# Antibody mutations against a bacterial DUF5615 domain-containing protein

Target sequence: MIKFLADENFNNQIVRGILRQNPDIDLVRVQDVNLSGFDDPTVLDWAAKQERIVLTHDVATMITFAYQRIQVGLSMPGLFEVSRRVPVGLAIEEIILIAECSLEGEWEGQVRFLPLR

Starting Fv, numbered sequentially along the heavy (H:) and light (L:) chains: VH: EVQLQESGPSLVKPSQTLSLTCSVTGDTSSLNQLSWIRKFPGNKLEYMGYINVPGSTYYHPSLKSRISITRDTSKNQYYLQLNSVTTEDTATYYCASYSGSVWGAGTTVTVSS VL: DIVLTQSPATLSVTPGDSVSLSCRASQSVYNNLHWYQQKSHESPRLLIKYIDELESGIPSRFSGSGSGTDFTLSINSVETEDFGMYFCQQSEDKPYTFGGGTKLEIK

The predicted pose of the binder on its target:
């Protein structure tokens, strides 16, 4: 099913809230998989090899590198940017909906901003 | 488990190059990045930079013109080189894992004529 | 550069007291706030990572809390081995920075 990698600075309250509501969602953090302090291209490459969608609050460097992967034809399973202004409860609901309702591969090559509306 | 230990001279003259070695023992495959941190007299800590396993580096902007962090994977050693030192570089130097979970014992370097 | 301001500079307590040490960042550091202990003649020791995650091997009397710019390290029932320096450190934005420290000393 849909798998996620949360960027190192992704809000821990969102991560905890997702897993509390649905403990079957496969979400790991950069710090849980020994990627702390690695640059964005390395994090994105690892996520691609693991078939994980990246969750981030970063609107600059992470998104830029995600587009660079797409431009050169490398796999990019998906990236969701969540503004820090988005209420935690709304972010949790959106990510759970995506996890429960998406088809495998649906987000390949897509950079999307949450909430999807 | 990973262990880190710094070695190098305890006294360096102004304008010379400070060279330190961090020796890594134990489960060396668990170390992804190695950081250098120094502690000045008066308990001020400064994060100097790091090197990762592929060899990419980050350096503190104030040190960028005179710092070099390198490694020799065959020896499990990491190196700090700081050129053109002044008395303001007098500090205790530490190597540490990037996460901060493992630190060397530290080595005190005095820069004095 | 993100400045971390620790208060108080010195805290004098009796073993058994509970204490809180403050760290304030000049801008948000989100999750990326960590706490270290350093005793005389020792290397820094990681206590808490990512605000509130206890490092392996650290006694449960240590805890962290806070968000954004304001963070607290709490020690429930201080033991004699806890006296020393405490530093916060941020890894949100380069250059990574440390606070000035709080000295925890016996009253």
């Amino acid at each position: 099913m849909i798998k996620f990698l949360a960027d190192e600075n992704f809000n821990n309250q969102i991560v905890r809230g997702i897993l509390r509501q649905n403990p079957d969602i496969d979400l790991v953090r950069v710090q849980d998989v020994n990627l702390s302090g690695f640059d964005d291209p390395t994090v994105l490459d690892w996520a691609a090899k693991q078939e994980r969608i990246v969750l981030t609050h970063d609107v600059a460097t992470m998104i830029t590198f995600a587009y660079q992967r797409i431009q050169v034809g490398l796999s990019m399973p998906g990236l969701f940017e969540v503004s820090r202004r988005v209420p935690v409860g709304l972010a949790i609901e959106e990510i759970i909906l995506i996890a429960e309702c998406s088809l495998e591969g649906e987000w390949e090559g897509q950079v999307r901003f949450l909430p999807l509306r | 488990e990973v262990q880190l230990q710094e070695s190098g001279p305890s006294l360096v003259k102004p304008s010379q190059t400070l060279s330190l070695t961090c020796s890594v023992t134990g489960d060396t495959s668990s170390l992804n990045q190695l950081s250098w941190i120094r502690k000045f007299p008066g308990n001020k800590l400064e994060y100097m930079g790091y090197i990762n396993v592929p060899g990419s580096t980050y350096y503190h902007p104030s040190l960028k013109s005179r710092i070099s962090i390198t490694r020799d994977t065959s020896k499990n050693q990491y190196y700090l080189q700081l050129n053109s030192v002044t008395t303001e570089d007098t500090a205790t130097y530490y190597c540490a894992s990037y996460s901060g979970s493992v630190w060397g014992a530290g080595t005190t370097v005095t820069v004095s004529s | 550069d993100i400045v971390l301001t620790q208060s108080p500079a010195t805290l004098s307590v009796t073993p058994g007291d509970s204490v809180s040490l403050s760290c304030r960042a000049s801008q948000s550091v989100y999750n990326n706030l960590h706490w270290y202990q350093q005793k005389s003649h020792e290397s820094p020791r990681l206590l808490i990572k990512y605000i509130d995650e206890l490092e392996s091997g650290i006694p449960s009397r240590f805890s962290g809390s806070g968000s954004g710019t304001d963070f607290t390290l709490s020690i429930n029932s201080v033991e004699t081995e806890d006296f020393g320096m405490y530093f916060c450190q941020q890894s949100e934005d380069k250059p990574y920075t440390f606070g000035g420290g709080t000295k925890l000393e016996i009253k």

All structures and changes in binding described here were computed, not measured.

## Round 1: tyrosine in place of L:Asn31

L:Asn31 hydrogen-bonded to the target's Phe10 backbone and to Asn12, against which it also packed (target residues carry no prefix). Tyrosine was predicted to be strongly deleterious. No reliable pose emerged, perhaps because the bulky ring could not reproduce those close polar contacts.

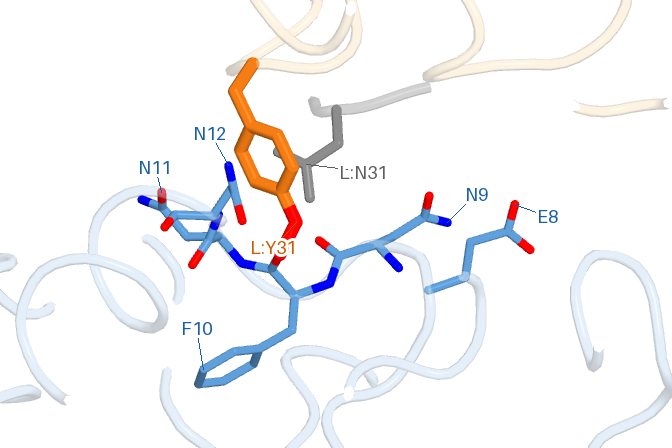
Tyrosine (orange) in place of L:Asn31 (gray), with target residues Glu8 to Asn12 in blue. The close-ups each come from a single predicted structure, whose polar contacts are dashed; a bond that most other predictions lack is treated as absent in the text.

## Round 2: arginine in place of H:Gln33, tyrosine in place of L:Asn31

The same tyrosine was paired with a mutation of H:Gln33, which lay against Gly37 and Phe38 and hydrogen-bonded to the latter's backbone. The pair was predicted to be strongly deleterious and left the pose uncertain. Tyrosine alone had done likewise, so arginine's effect could not be read.

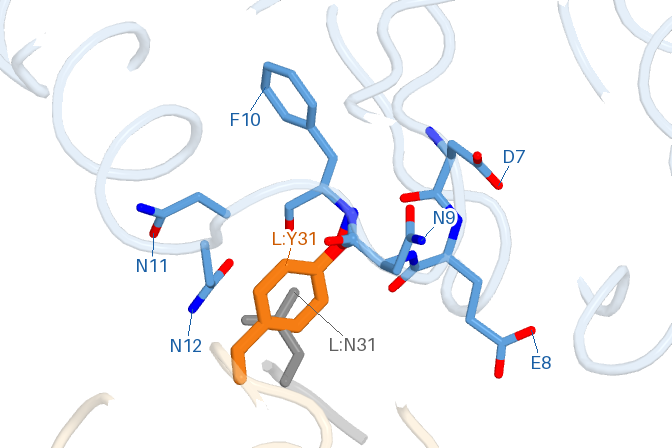
Tyrosine in place of L:Asn31, beside target residues Asp7 to Asn12.

## Round 3: leucine in place of L:Tyr30

L:Tyr30 rested against Arg84. The prediction for leucine was deleterious, with no dependable pose. A purely aliphatic side chain may have been a poor partner for arginine's guanidinium, which favors aromatic or polar groups.

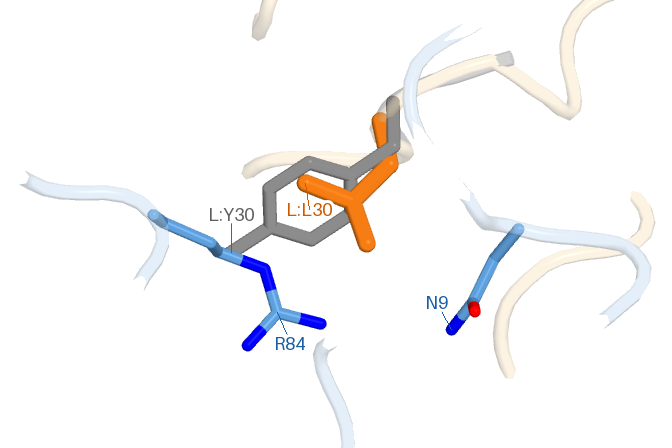
Leucine in place of L:Tyr30, with target Asn9 and Arg84.

## Round 4: aspartate in place of H:Tyr50, phenylalanine in place of L:Tyr50

H:Tyr50 only grazed Gly37, whereas L:Tyr50 hydrogen-bonded to Glu8 and Ser36 and leaned on Gln31. Together the mutations were predicted to be strongly deleterious. The complex could not be modelled confidently. Losing the light-chain hydroxyl was a plausible cause, but so was the new heavy-chain charge.

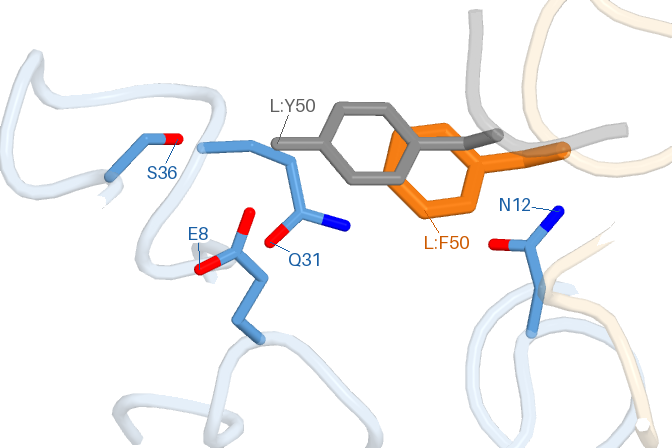
Phenylalanine in place of L:Tyr50, among target Glu8, Asn12, Gln31 and Ser36.

## Round 5: methionine in place of H:Gln33, glutamine in place of L:Tyr30

H:Gln33 bonded to the Phe38 backbone, and L:Tyr30 contacted Arg84. Changing both was predicted to be deleterious and gave no trustworthy pose. Methionine lacked the amide for that backbone bond, though neither mutation's share was isolated.

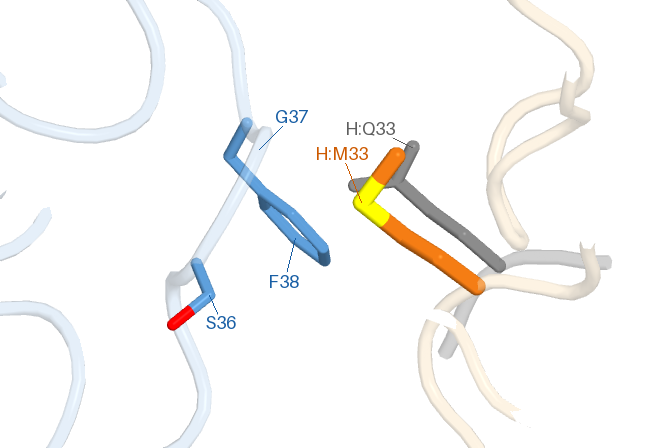
Methionine in place of H:Gln33, near target Ser36, Gly37 and Phe38.

## Round 6: phenylalanine in place of H:Asn32, lysine in place of L:Tyr50

H:Asn32 hydrogen-bonded to the Asn34 backbone and touched Phe38, while L:Tyr50 linked Glu8 and Ser36. A strongly deleterious effect was predicted. The pose was unresolved, and either mutation could have broken useful hydrogen bonds.

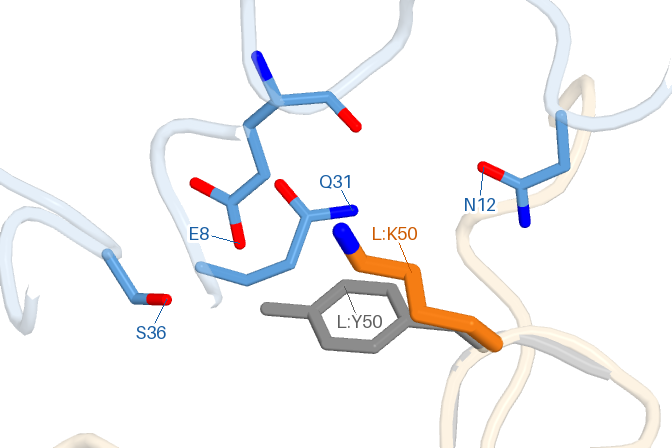
Lysine in place of L:Tyr50, overlaid on the earlier design's pose, with target Glu8, Asn12, Gln31 and Ser36.

## Round 7: proline in place of L:Asn31

Proline replaced the asparagine that bonded to Phe10 and Asn12. It was predicted to be deleterious. No firm contacts could be assigned, but its side chain could form no hydrogen bonds and may also have constrained the loop.

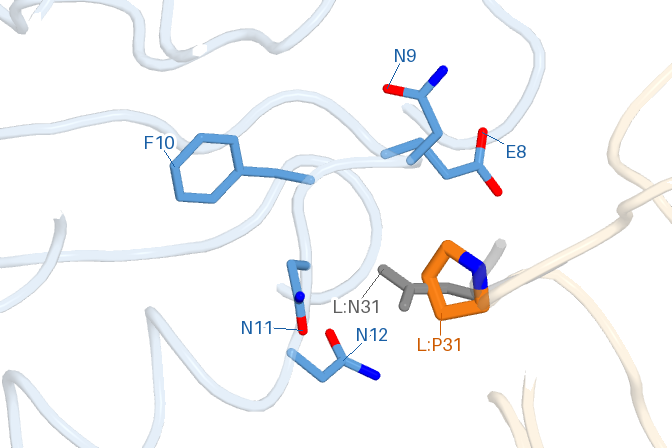
Proline in place of L:Asn31, alongside target residues Glu8 to Asn12.

## Round 8: arginine in place of H:Tyr98

In CDR-H3, H:Tyr98 packed against Ser36 and Gly37. Arginine was predicted to be strongly deleterious, and the antibody's placement became uncertain. The backbone left accessible by glycine probably suited a flat ring better than a flexible, charged chain.

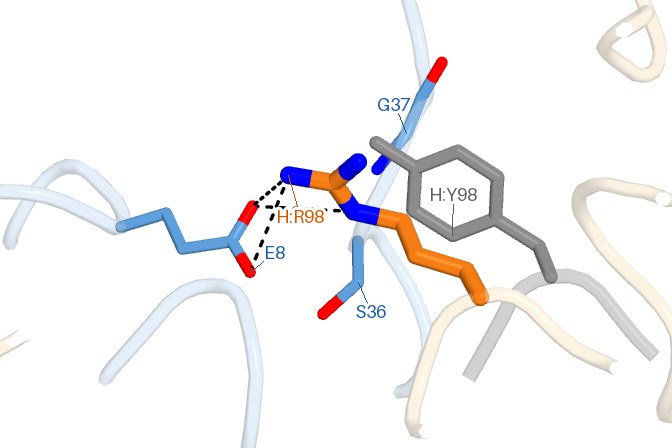
Arginine in place of H:Tyr98, with target Glu8, Ser36 and Gly37.

## Round 9: tryptophan in place of L:Glu53

L:Glu53, in CDR-L2, formed a salt bridge with Arg29. The predicted effect of tryptophan was strongly deleterious. Without a reliable pose, the likeliest explanation was the lost charge pair, possibly compounded by bulk.

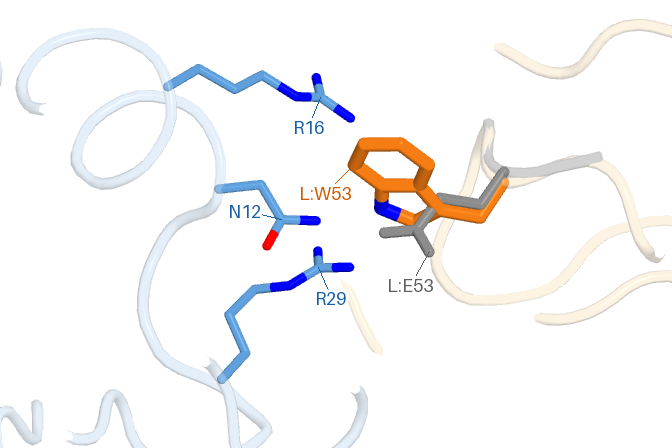
Tryptophan in place of L:Glu53, overlaid on the earlier design's pose, with target Asn12, Arg16 and Arg29.

## Round 10: serine in place of L:Tyr50

This time the tyrosine contacting Glu8, Gln31 and Ser36 was mutated alone. Serine was predicted to be strongly deleterious and yielded no settled pose. It kept a hydroxyl but presumably lacked the ring's reach and packing surface.

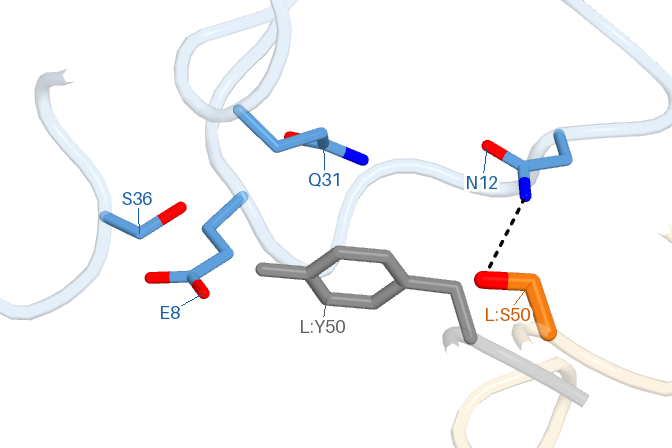
Serine in place of L:Tyr50, among target Glu8, Asn12, Gln31 and Ser36.

## Round 11: lysine in place of H:Tyr98, phenylalanine in place of L:Tyr30

H:Tyr98 covered Ser36 and Gly37, and L:Tyr30 met Arg84. The combination was predicted to be strongly deleterious, so the starting design remained the incumbent. Its mutant's pose was doubtful. Round 8 cast suspicion on lysine's charge, but neither mutation was tested alone.

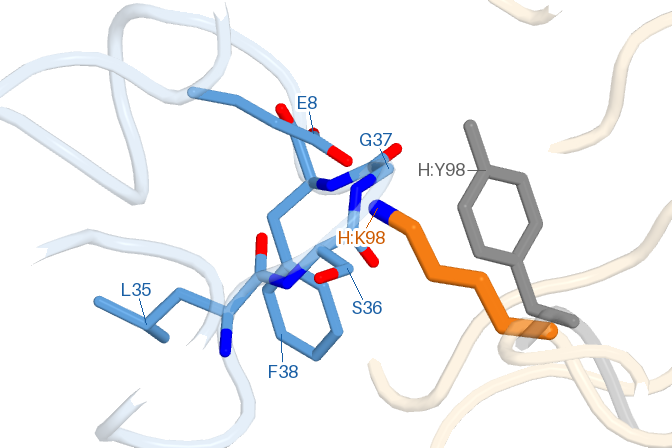
Lysine in place of H:Tyr98, overlaid on the earlier design's pose, with target Glu8 and Leu35 to Phe38.

## Round 12: glutamine in place of L:Asn31

Glutamine added a methylene to the side chain that bonded to Phe10 and Asn12. It was predicted to be beneficial, and this design became the incumbent. L:Gln31 kept the old contacts and added hydrogen bonds to the Glu8 and Asn12 backbones. Unlike tyrosine or proline, it preserved an amide able to both donate and accept, and the extra reach apparently placed it better.

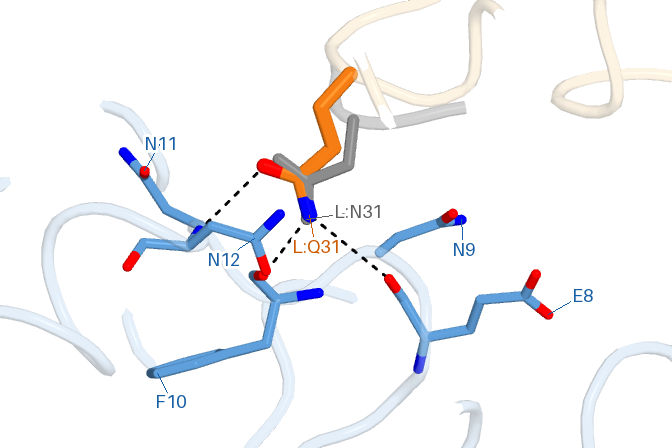
Glutamine in place of L:Asn31, beside target residues Glu8 to Asn12.

## Round 13: glutamine in place of L:Tyr30

In the new incumbent, L:Tyr30 still lay against Arg84. Glutamine was predicted to be neutral and was not kept. It hydrogen-bonded to Arg84, which may have offset the lost packing in a way leucine could not.

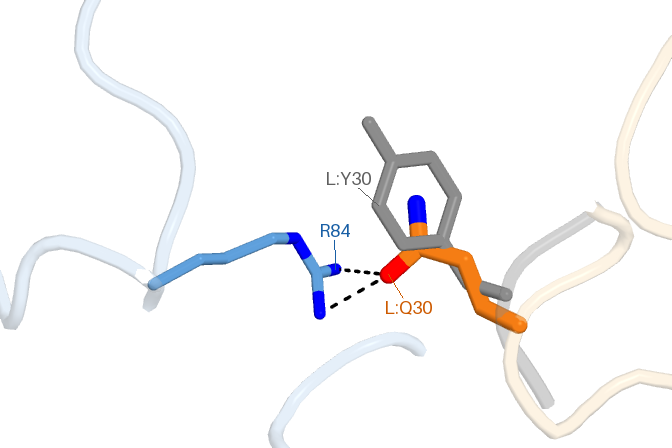
Glutamine in place of L:Tyr30, with target Arg84.

## Round 14: phenylalanine in place of H:Tyr98

This mutation removed the hydroxyl from the ring over Ser36 and Gly37. The prediction was neutral, and the incumbent stood. Phenylalanine covered the same residues, suggesting that the ring mattered and the hydroxyl was dispensable.

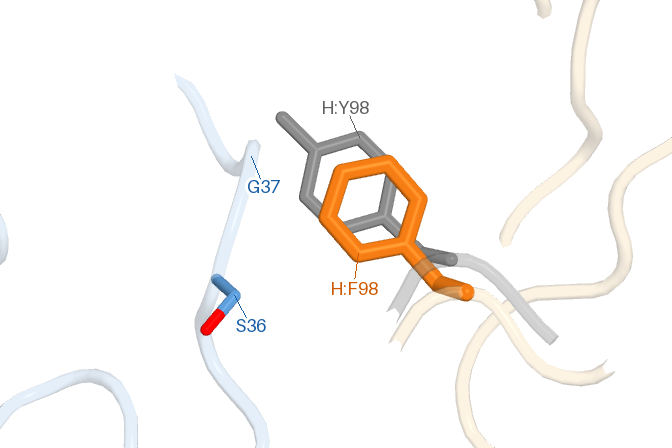
Phenylalanine in place of H:Tyr98, with target Ser36 and Gly37.

## Round 15: leucine in place of H:Pro54, phenylalanine in place of H:Tyr98

H:Pro54, in CDR-H2, had no consistent target contact, while H:Tyr98 sat on Ser36 and Gly37. The pair was predicted to be beneficial, and both were carried forward. H:Phe98 retained its packing, H:Leu54 and neighboring H:Val53 now met Phe38, and L:Gln31 gained contact with Asn11. Since phenylalanine alone had been neutral, leucine probably supplied the gain through hydrophobic packing around Phe38, although cooperation between the two was not excluded.

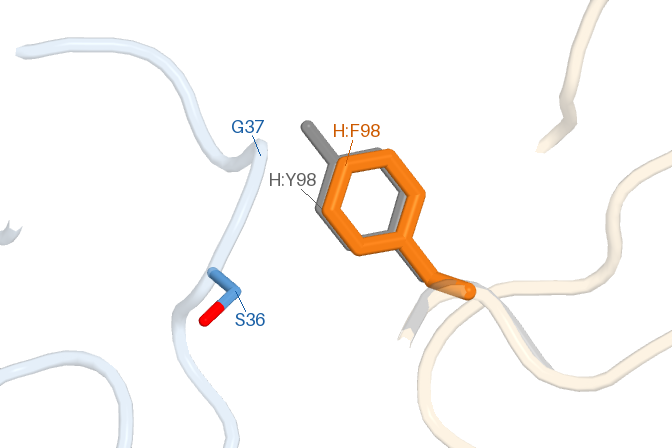
Phenylalanine in place of H:Tyr98, beside target Ser36 and Gly37.

## Round 16: lysine in place of L:Asn32

L:Asn32, in CDR-L1, hydrogen-bonded to Asn9. Lysine was predicted to be beneficial and joined the incumbent. It packed along Glu8 and Asn9 and formed a salt bridge with Glu8, which likely outweighed the lost hydrogen bond.

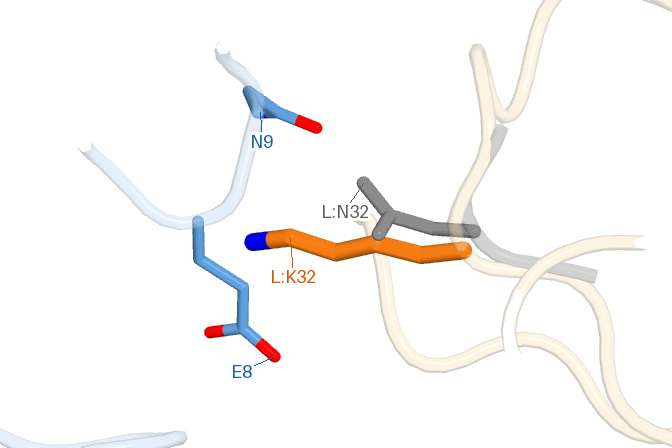
Lysine in place of L:Asn32, with target Glu8 and Asn9.

## The design with H:Leu54, H:Phe98, L:Gln31 and L:Lys32

The best design overall was: VH: EVQLQESGPSLVKPSQTLSLTCSVTGDTSSLNQLSWIRKFPGNKLEYMGYINVLGSTYYHPSLKSRISITRDTSKNQYYLQLNSVTTEDTATYYCASFSGSVWGAGTTVTVSS VL: DIVLTQSPATLSVTPGDSVSLSCRASQSVYQKLHWYQQKSHESPRLLIKYIDELESGIPSRFSGSGSGTDFTLSINSVETEDFGMYFCQQSEDKPYTFGGGTKLEIK

Together, its mutations were predicted to be strongly beneficial relative to the start, and its interface was modelled with confidence.

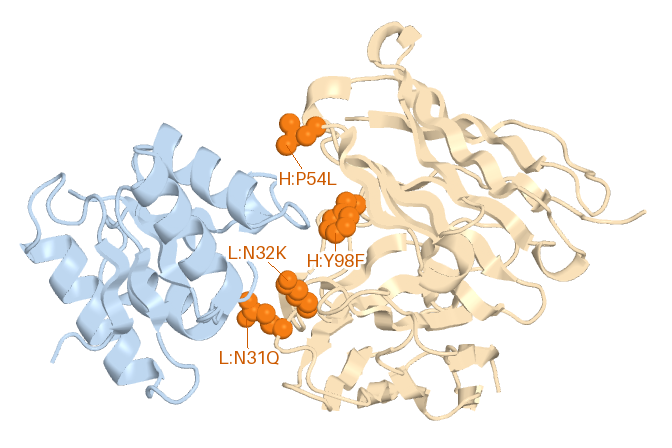
The final complex, with the target pale blue, the binder pale orange and the mutated side chains as orange spheres.

## What the target wanted

Along the target's Glu8 to Asn12 stretch, the predictions favored polar side chains with reach: L:Gln31 to bond with the backbone and L:Lys32 to pair with Glu8. They also favored keeping L:Tyr50 between Glu8 and Ser36, and the acidic L:Glu53, which in the final model paired with both Arg16 and Arg29. L:Asp52 also paired with Arg16 but was never varied.

From Ser36 to Phe38, they favored nonpolar packing: an aromatic ring at H:98, with or without a hydroxyl, and H:Leu54 beside H:Val53 against Phe38. H:Asn32 and H:Gln33 supplied nearby hydrogen bonds to the target backbone, though both were mutated only in pairs. Opposite Arg84, either tyrosine or glutamine served at L:30 once L:Gln31 was present.

The predictions argued against tyrosine or proline at L:31, leucine at L:30, shortening L:Tyr50 to serine, trading the charge of L:Glu53 for tryptophan's bulk, and placing a positive charge at H:98.